Nanobody mutations against a Flavobacterium DUF2750 domain-containing protein

The starting design was a 117-residue nanobody, modelled with its CDRs and part of its framework against a DUF2750 domain-containing protein from Flavobacterium. All structures and binding outcomes here are predictions, with no measured affinities behind them.

Target sequence: MQTFKVGDCWSVKNVSESYILVTRIDDVGNNRVVHVSYWDNQEREVLHLPISIEKFISSVKNKIGEKKVPKENLEAILVWQEDLGGVWDIEINEIIDITFSTINFEDMDLDSADLQS

Starting nanobody: QVQLVESGGGLVQAGDSLRLSCAASGRTSILLVMGWFRQAPGKERERVASILWGGSSTDYADSVKGRFTISRDNAKRTLYLQMNTLKPEDTAVYYCAALSFDLSDYWGQGTQVTVSS

This is the structural model for those sequences.
């Protein structure tokens, strides 16, 4: 049985010298989302990641501390909720890899725009 | 989905500053990264700067480092490009672009920036 709460800081499996902060937990009915913020020693930061509870549990390694949730992080969640935002359903290390591989648009083929959609 | 509209372009003199804005509407919670591109007549479109939509990480083209600053205000769903110490070589149509987590891309219509010597 694995327990966690808002304000927990956890290390992340397969991402060295990184941590996440649990900023909000939604676990009511079909609304099963853990909201986190992410930091690492490479100065990479993601303010808001909405992750399914199952993938949050499978992605974290050790509890490493507790921290007050900053106001900016809470405000990001409200914007996500207002926009009816989606939820990641993959491991946190994979989310980070995808996010930072796309920051300079190099993994996107700008010349062959998606015409099927 | 997402629509992007640029504003703030115009005619300025070399050495001046100018701030571009990009208003995003629709489901902006699906966005991973936003950025600015530019295209001068007879030249290929090039990336100028990019920023994570849910964080603070940025990336800049070498030609604009130290002069341009990308920023965002998620509550206003707005992307900014502060352009300082403008040069005639910065003359171009500037485009706002975004990439969603499913790798769909979105583009604005562009705003003209003209820098006279």
């Amino acid at each position: 049985m694995q327990t966690f709460k808002v304000g927990d800081c956890w290390s992340v499996k397969n991402v060295s010298e990184s941590y996440i902060l649990v900023t909000r937990i939604d676990d009511v009915g079909n609304n099963r989302v853990v909201h986190v913020s992410y930091w690492d020693n490479q100065e990479r930061e993601v303010l808001h990641l909405p992750i399914s509870i199952e993938k949050f549990i499978s992605s974290v390694k050790n509890k490493i501390g507790e921290k007050k949730v900053p106001k900016e992080n809470l405000e990001a969640i409200l914007v996500w909720q207002e926009d009816l935002g989606g939820v990641w359903d993959i491991e946190i290390n994979e989310i980070i890899d995808i996010t930072f591989s796309t920051i300079n648009f190099e993994d996107m083929d700008l010349d062959s725009a998606d015409l099927q959609s | 989905q997402v629509q992007l509209v640029e504003s703030g372009g115009g005619l300025v003199q070399a050495g001046d500053s100018l701030r571009l804005s990009c208003a995003a509407s629709g489901r902006t919670s699906i966005l991973l990264v936003m950025g600015w591109f530019r295209q001068a007549p007879g030249k290929e479109r090039e990336r100028v700067a990019s920023i994570l939509w849910g964080g603070s990480s940025t990336d800049y083209a070498d030609s604009v480092k130290g002069r341009f600053t990308i920023s965002r205000d998620n509550a206003k769903r707005t992307l900014y490009l502060q352009m300082n110490t403008l040069k005639p070589e910065d003359t171009a149509v500037y485009y706002c672009a975004a990439l969603s987590f499913d790798l769909s891309d979105y583009w604005g219509q562009g705003t003209q920036v003209t820098v006279s010597s």

Binder Val33, Phe37, Leu52 and Leu99 covered a largely hydrophobic target helix and loop running from Thr99 to Leu110. CDR2 hydrogen-bonded to target Glu45 and Leu47, CDR1 reached target Asp83 and Trp88, and binder Arg77 formed salt bridges with target Glu82 and Asp83.

The first variant, L103F, replaced a CDR3 leucine that grazed target Thr102. Predicted binding was unchanged, and the start remained the running best. The ring rested more fully on Thr102, apparently too small a gain to matter.

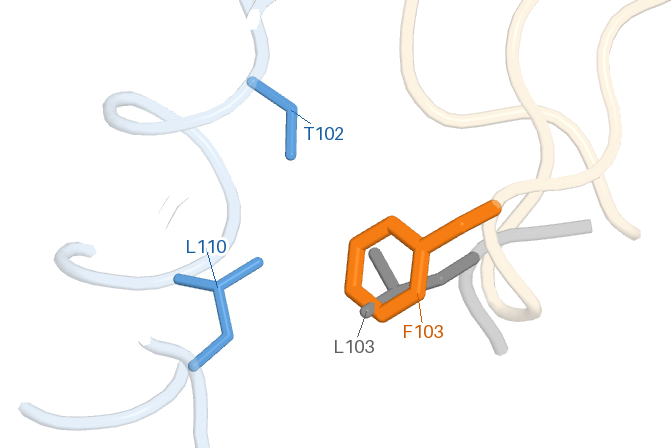
L103F near target Thr102 and Leu110, with the old side chain gray, the new one orange and target residues blue. Each close-up shows one of several predicted models, with close polar atoms joined by dashes; the text goes by what most predictions agree on, which may be fewer bonds.

In CDR1, L32F enlarged a leucine that lay against target Trp88. This variant underperformed in silico and was dropped. It could not be placed reliably on the target, so no contacts explained the loss.

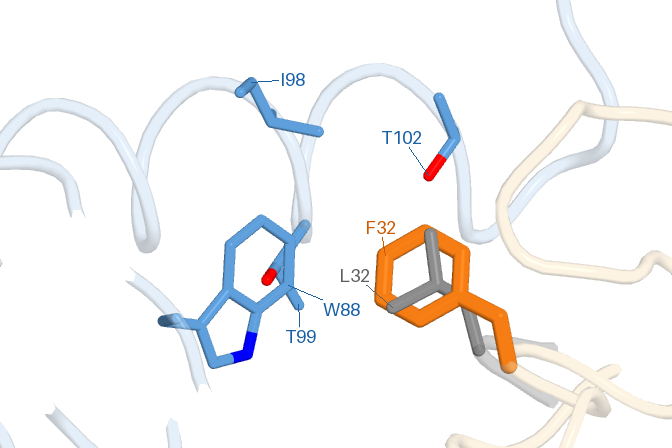
L32F with target Trp88, Ile98, Thr99 and Thr102.

L32F was then combined with F101Y and L103F in CDR3. Binder Leu32 and Phe101 had both touched target Trp88, while Leu103 brushed target Thr102. Predicted binding was weaker than for the start. No dependable model of the complex emerged, although the result resembled that of L32F alone.

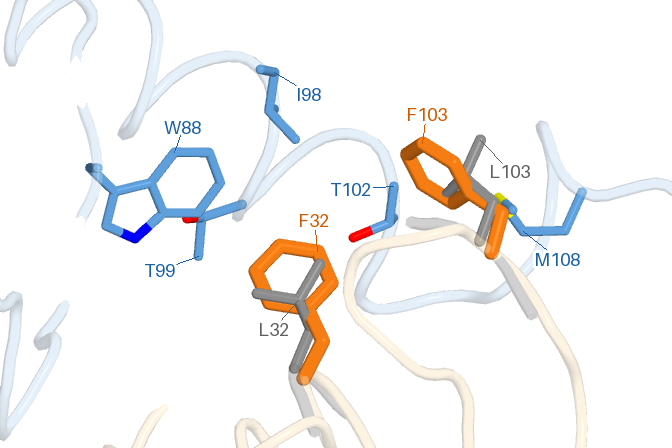
L32F and L103F with target Trp88, Thr102 and Met108.

G35N added an amide side chain at a CDR1 glycine just within reach of target Phe105. The mutation was predicted to be harmful. The binding geometry was uncertain, but a polar group may fit poorly beside that hydrophobic ring.

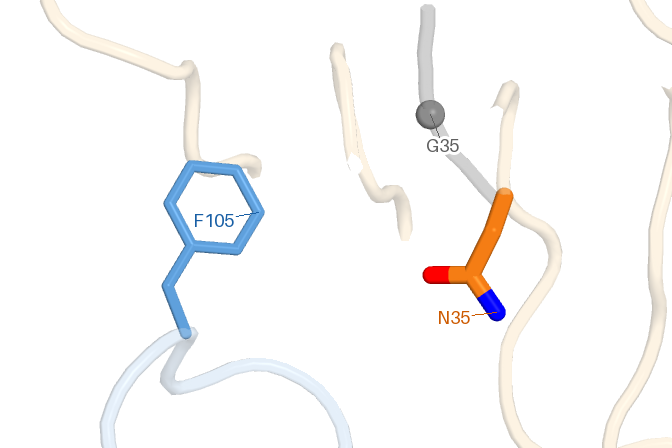
G35N beside target Phe105.

The next variant joined G26K and V33L in CDR1 with L99W in CDR3. Gly26 had skimmed target Asp83, Val33 had sat against target Thr102, Ile103 and Phe105, and Leu99 against target Phe105 and Met108. Predicted binding was reduced, with no trustworthy pose. Crowding around Phe105 was plausible, but the mutations could not be judged separately here.

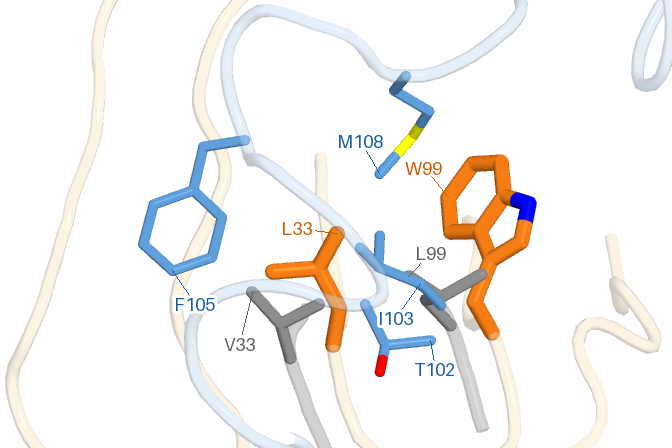
V33L and L99W with target Thr102, Ile103, Phe105 and Met108.

In CDR2, L52R put a charge in place of the leucine that contacted target Thr99, Phe100 and Ile103. The variant underperformed the start in silico. Its placement was unresolved, and the cost of burying a charge against this mostly nonpolar helix face was a likely cause.

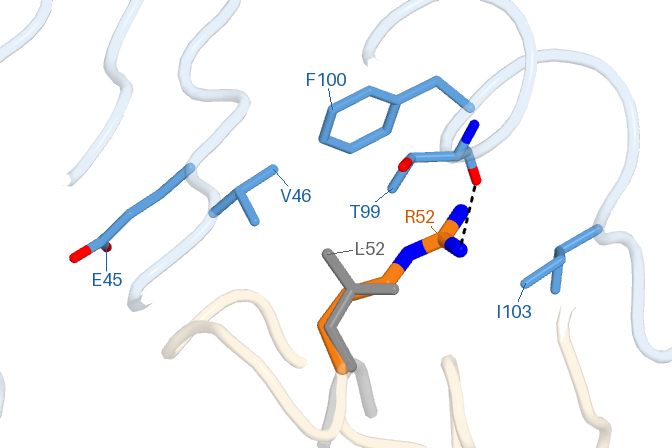
L52R with target Glu45, Thr99, Phe100 and Ile103.

L52Y offered the same helix face an aromatic ring. Predicted binding was weaker, again without a settled pose. Tyrosine is uncharged, which suggested that size and shape also mattered at this position.

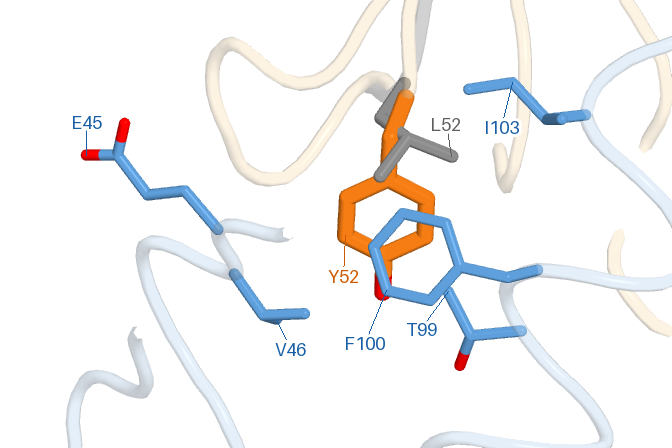
L52Y with target Val46, Thr99, Phe100 and Ile103.

On its own, V33L lengthened the valine nestled against target Thr102, Ile103 and Phe105. It was predicted to be harmful, leaving the start as the running best. No reliable complex was obtained, but since both residues are hydrophobic, the site probably preferred valine's compact shape.

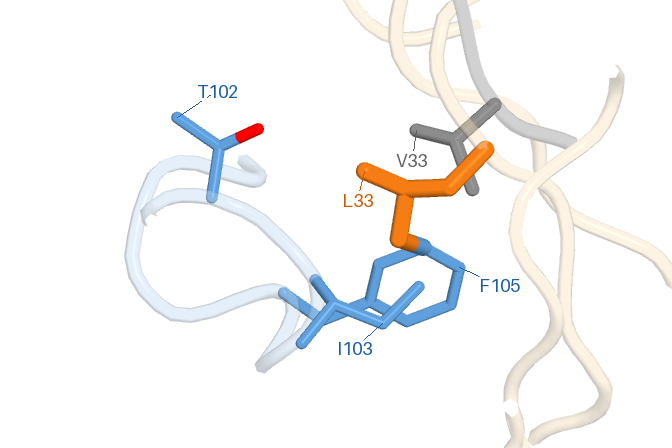
V33L with target Thr102, Ile103 and Phe105.

G54S in CDR2 was tried together with F101Y and L103F. Gly54 had made a backbone hydrogen bond with target Leu47, Phe101 had leaned on target Trp88, and Leu103 had grazed target Thr102. Predicted binding was improved, and this variant became the running best.

Ser54 bonded backbone to backbone with target Leu47 and His48, Phe103 met target Thr102 and Met108, and Tyr101 had no consistent partner. Binder Ser57 gained a hydrogen bond to the backbone of target Glu45, while binder Arg27 lost its bond to target Leu84. The added CDR2 bonding may have helped, but no variant isolated G54S.

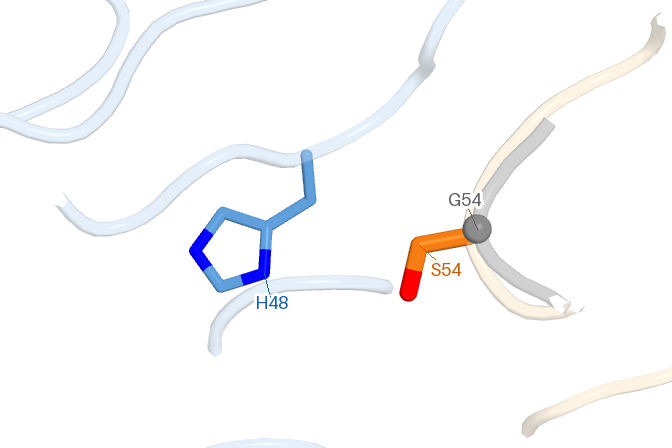
G54S beside target His48.

S29E replaced a CDR1 serine that now rested on target Asp83 and hydrogen-bonded to its backbone. Predicted binding was far weaker, and the mutation was discarded. Although the pose was uncertain, a carboxylate beside Asp83 would probably be repelled and could not donate a hydrogen bond as serine's hydroxyl can.

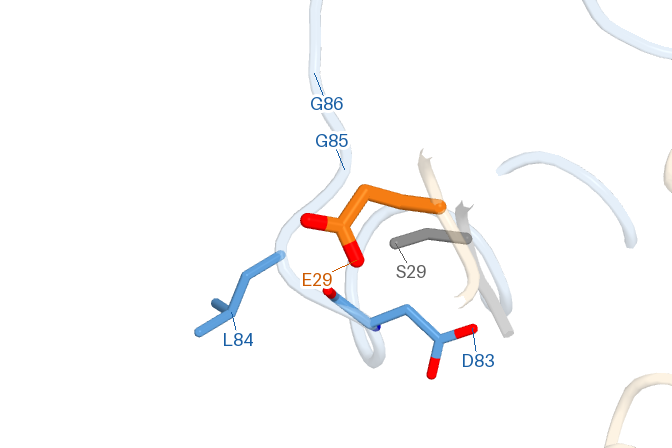
S29E with target Asp83, Leu84, Gly85 and Gly86.

S56R exchanged the CDR2 serine that hydrogen-bonded to target Glu45 for arginine. It was predicted to be harmless but was not kept. Arg56 lay along Glu45 and formed a salt bridge with target Glu72, perhaps just compensating for the lost bond.

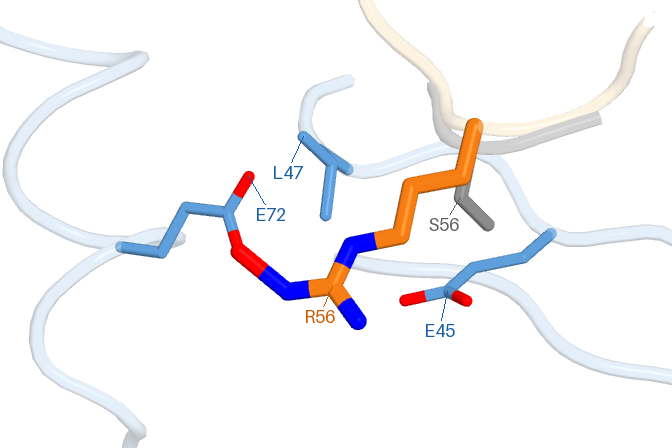
S56R with target Glu45, Leu47 and Glu72.

S56G instead removed the side chain from that partner of target Glu45. This variant outperformed the running best in silico by a wide margin and took its place.

Gly56 only brushed target Glu45 and Leu47, but the contacts around it shifted. Binder Gly55 and Ser57 gained backbone-to-backbone hydrogen bonds with target Leu47 and Glu45, respectively, while Ser54 gave up its own with Leu47 and His48. Binder Leu52 also reached target Val46. Glycine's flexibility probably let CDR2 align with the edge of the target strand.

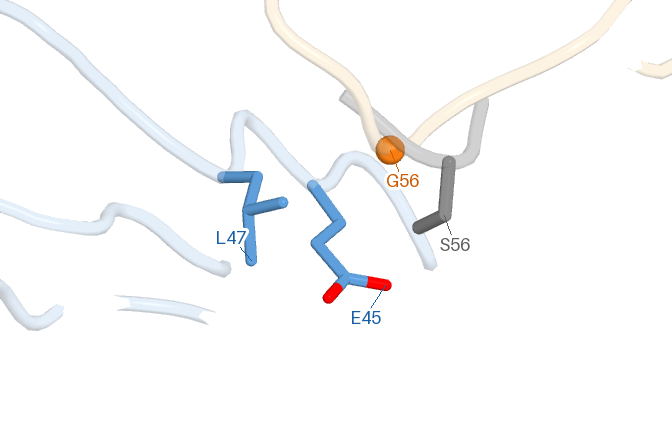
S56G with target Glu45 and Leu47.

S29N, S54W and G55Y came as a set. Ser29 had bonded to the backbone of target Asp83, Ser54 had rested on target His48, and Gly55 had paired with target Leu47. Predicted binding was greatly reduced, and the set was dropped. No convincing pose remained. Bulky rings may have disrupted the CDR2 pairing, though losing Ser29 could also have contributed.

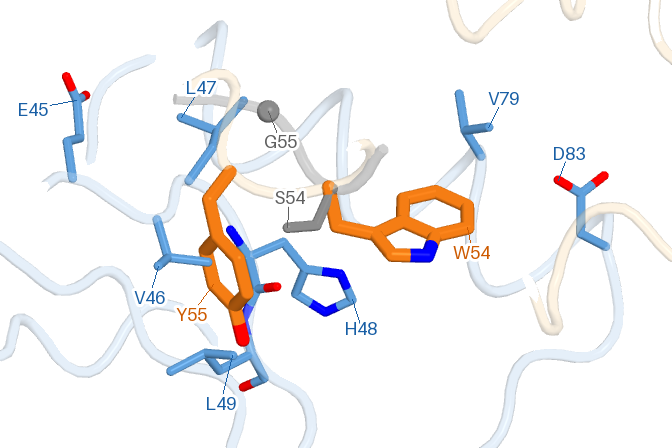
G55Y and S54W laid onto the earlier design's pose, near target Leu47, His48, Val79 and Asp83.

S54D put an acid in place of the serine touching target His48. The variant underperformed in silico. Asp54 kept that contact, but binder Ser29 lost its hydrogen bond to target Asp83. Extra negative charge may have been unwelcome on this acidic target.

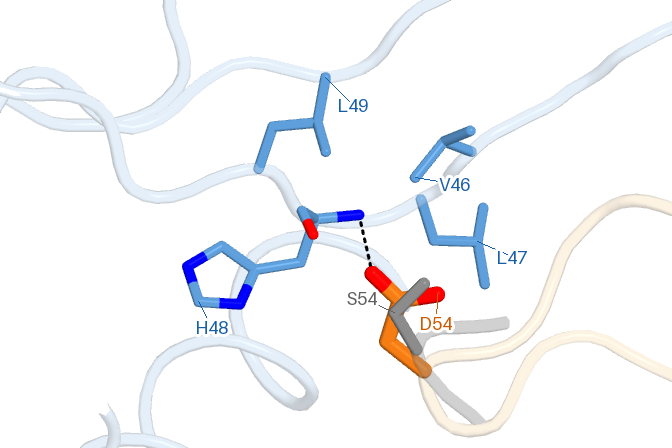
S54D with target Val46, Leu47, His48 and Leu49.

L52N substituted a polar residue of similar size for the leucine now surrounded by target Val46, Thr99, Phe100 and Ile103. It was predicted to be very harmful, and the binder could not be positioned with confidence. Together with the arginine and tyrosine results, this suggested a need for a medium-sized aliphatic side chain.

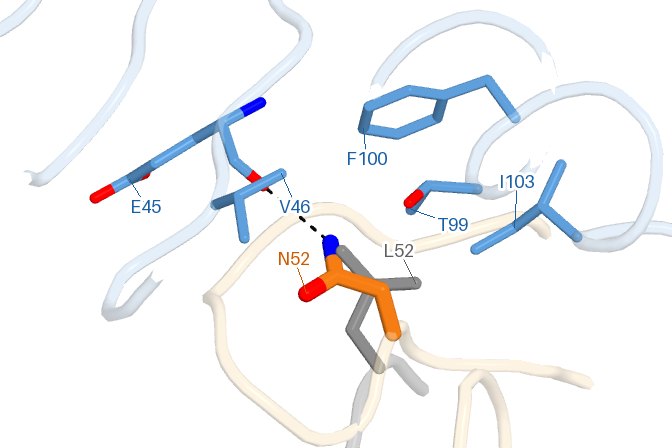
L52N with target Val46, Thr99, Phe100 and Ile103.

S50G trimmed a CDR2 serine that hydrogen-bonded to the backbone of target Ile103 and touched target Phe105. Predicted binding was reduced, so the serine stayed. Gly50 kept only a faint contact with Ile103, and a new contact between binder Leu32 and target Thr99 apparently did not make up the loss.

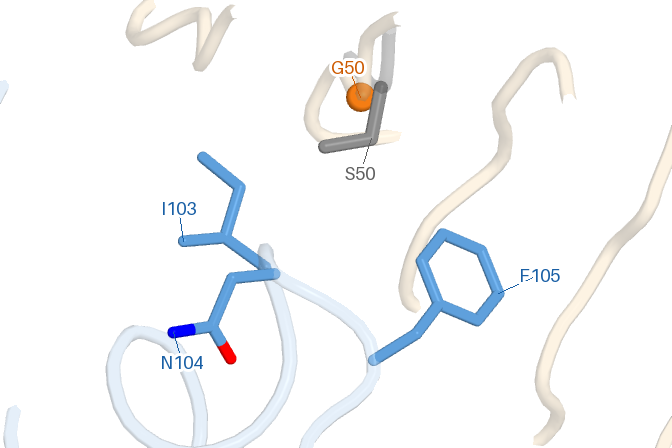
S50G with target Ile103, Asn104 and Phe105.

L32F was tried on the running best, where Leu32 only skimmed target Trp88, Ile98 and Thr102. Predicted binding was stronger, and the mutation was carried forward.

The ring packed against those residues and target Thr99. Binder Ser54 gained a hydrogen bond to the backbone of target His48, while binder Leu99 lost contact with target Thr102. Since the same mutation had underperformed in silico on the start, the intervening CDR2 and CDR3 mutations may have reseated the binder enough to admit a ring.

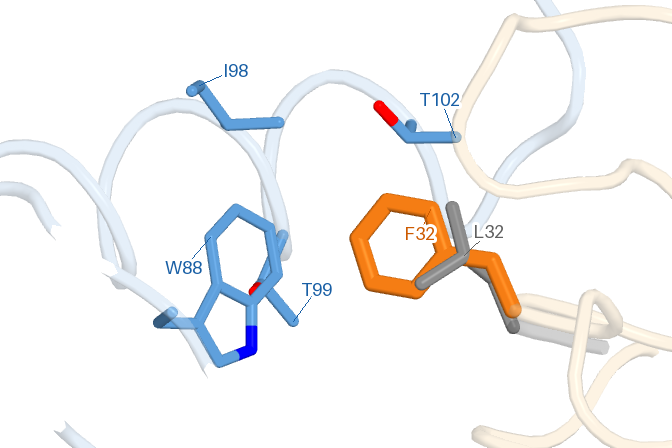
L32F with target Trp88, Ile98, Thr99 and Thr102.

G56H restored a side chain at the glycine lightly touching target Glu45, Val46 and Leu47. Predicted binding was far weaker, and no reliable pose was found. Serine and arginine had behaved alike here, so the loss of glycine's backbone freedom seemed a likelier cause than bulk alone.

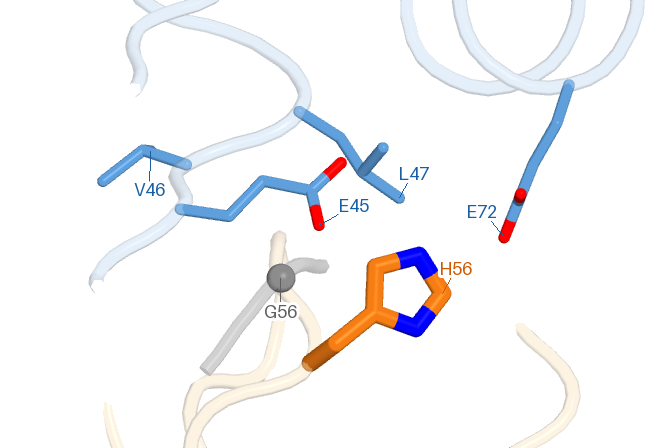
G56H with target Glu45, Val46, Leu47 and Glu72.

S57Y enlarged a CDR2 serine that contacted target Phe100 and held the backbone of target Glu45 through both its own backbone and its hydroxyl. The variant underperformed in silico and was set aside. Tyr57 kept the backbone pairing and lay against target Arg44, Phe100 and Ile103, but the hydroxyl bond disappeared. Binder Val33 also lost target Thr102, and binder Leu52 lost Phe100, suggesting that the ring gained surface at the expense of existing packing.

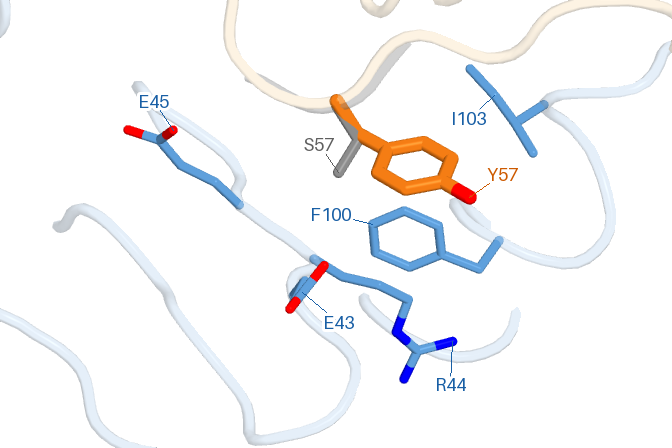
S57Y with target Arg44, Glu45, Phe100 and Ile103.

The best design overall carried L32F, G54S, S56G, F101Y and L103F. It far outperformed the start in silico, and its interface was predicted with confidence.

Final nanobody: QVQLVESGGGLVQAGDSLRLSCAASGRTSILFVMGWFRQAPGKERERVASILWSGGSTDYADSVKGRFTISRDNAKRTLYLQMNTLKPEDTAVYYCAALSYDFSDYWGQGTQVTVSS

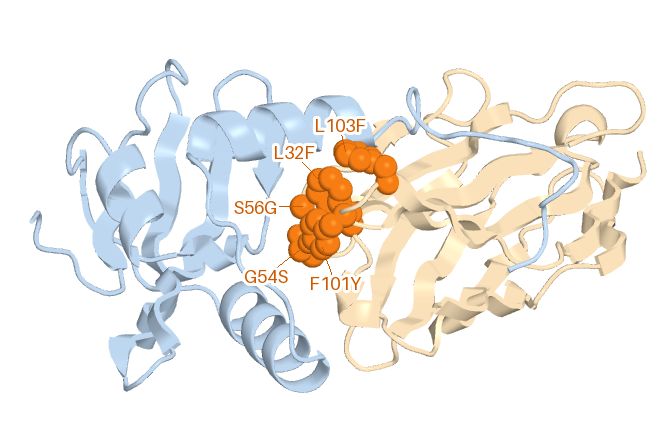
The final complex, with the target pale blue, the binder pale orange and side chains that differ from the start as orange spheres.

The predictions favored closely fitted hydrophobic cover for the target's helix and loop: compact Val33, aliphatic Leu52 and, once the other mutations were present, aromatic Phe32. Binder Phe37, Leu99 and Trp107 extended that cover, while Tyr101 and Phe103 ended up against target Trp88 and Thr102 with no individual benefit shown. They also favored small CDR2 residues along target Glu45 to His48, with Gly55 and Ser57 pairing through the backbone and Gly56 probably allowing the fit. Serines at binder positions 50 and 57 supplied hydroxyls to the target backbone. The changes to avoid, by these predictions, were acids at binder positions 29 and 54, polar or bulky residues at 52, larger residues at 33, 35, 56 and 57, and removal of the Ser50 side chain.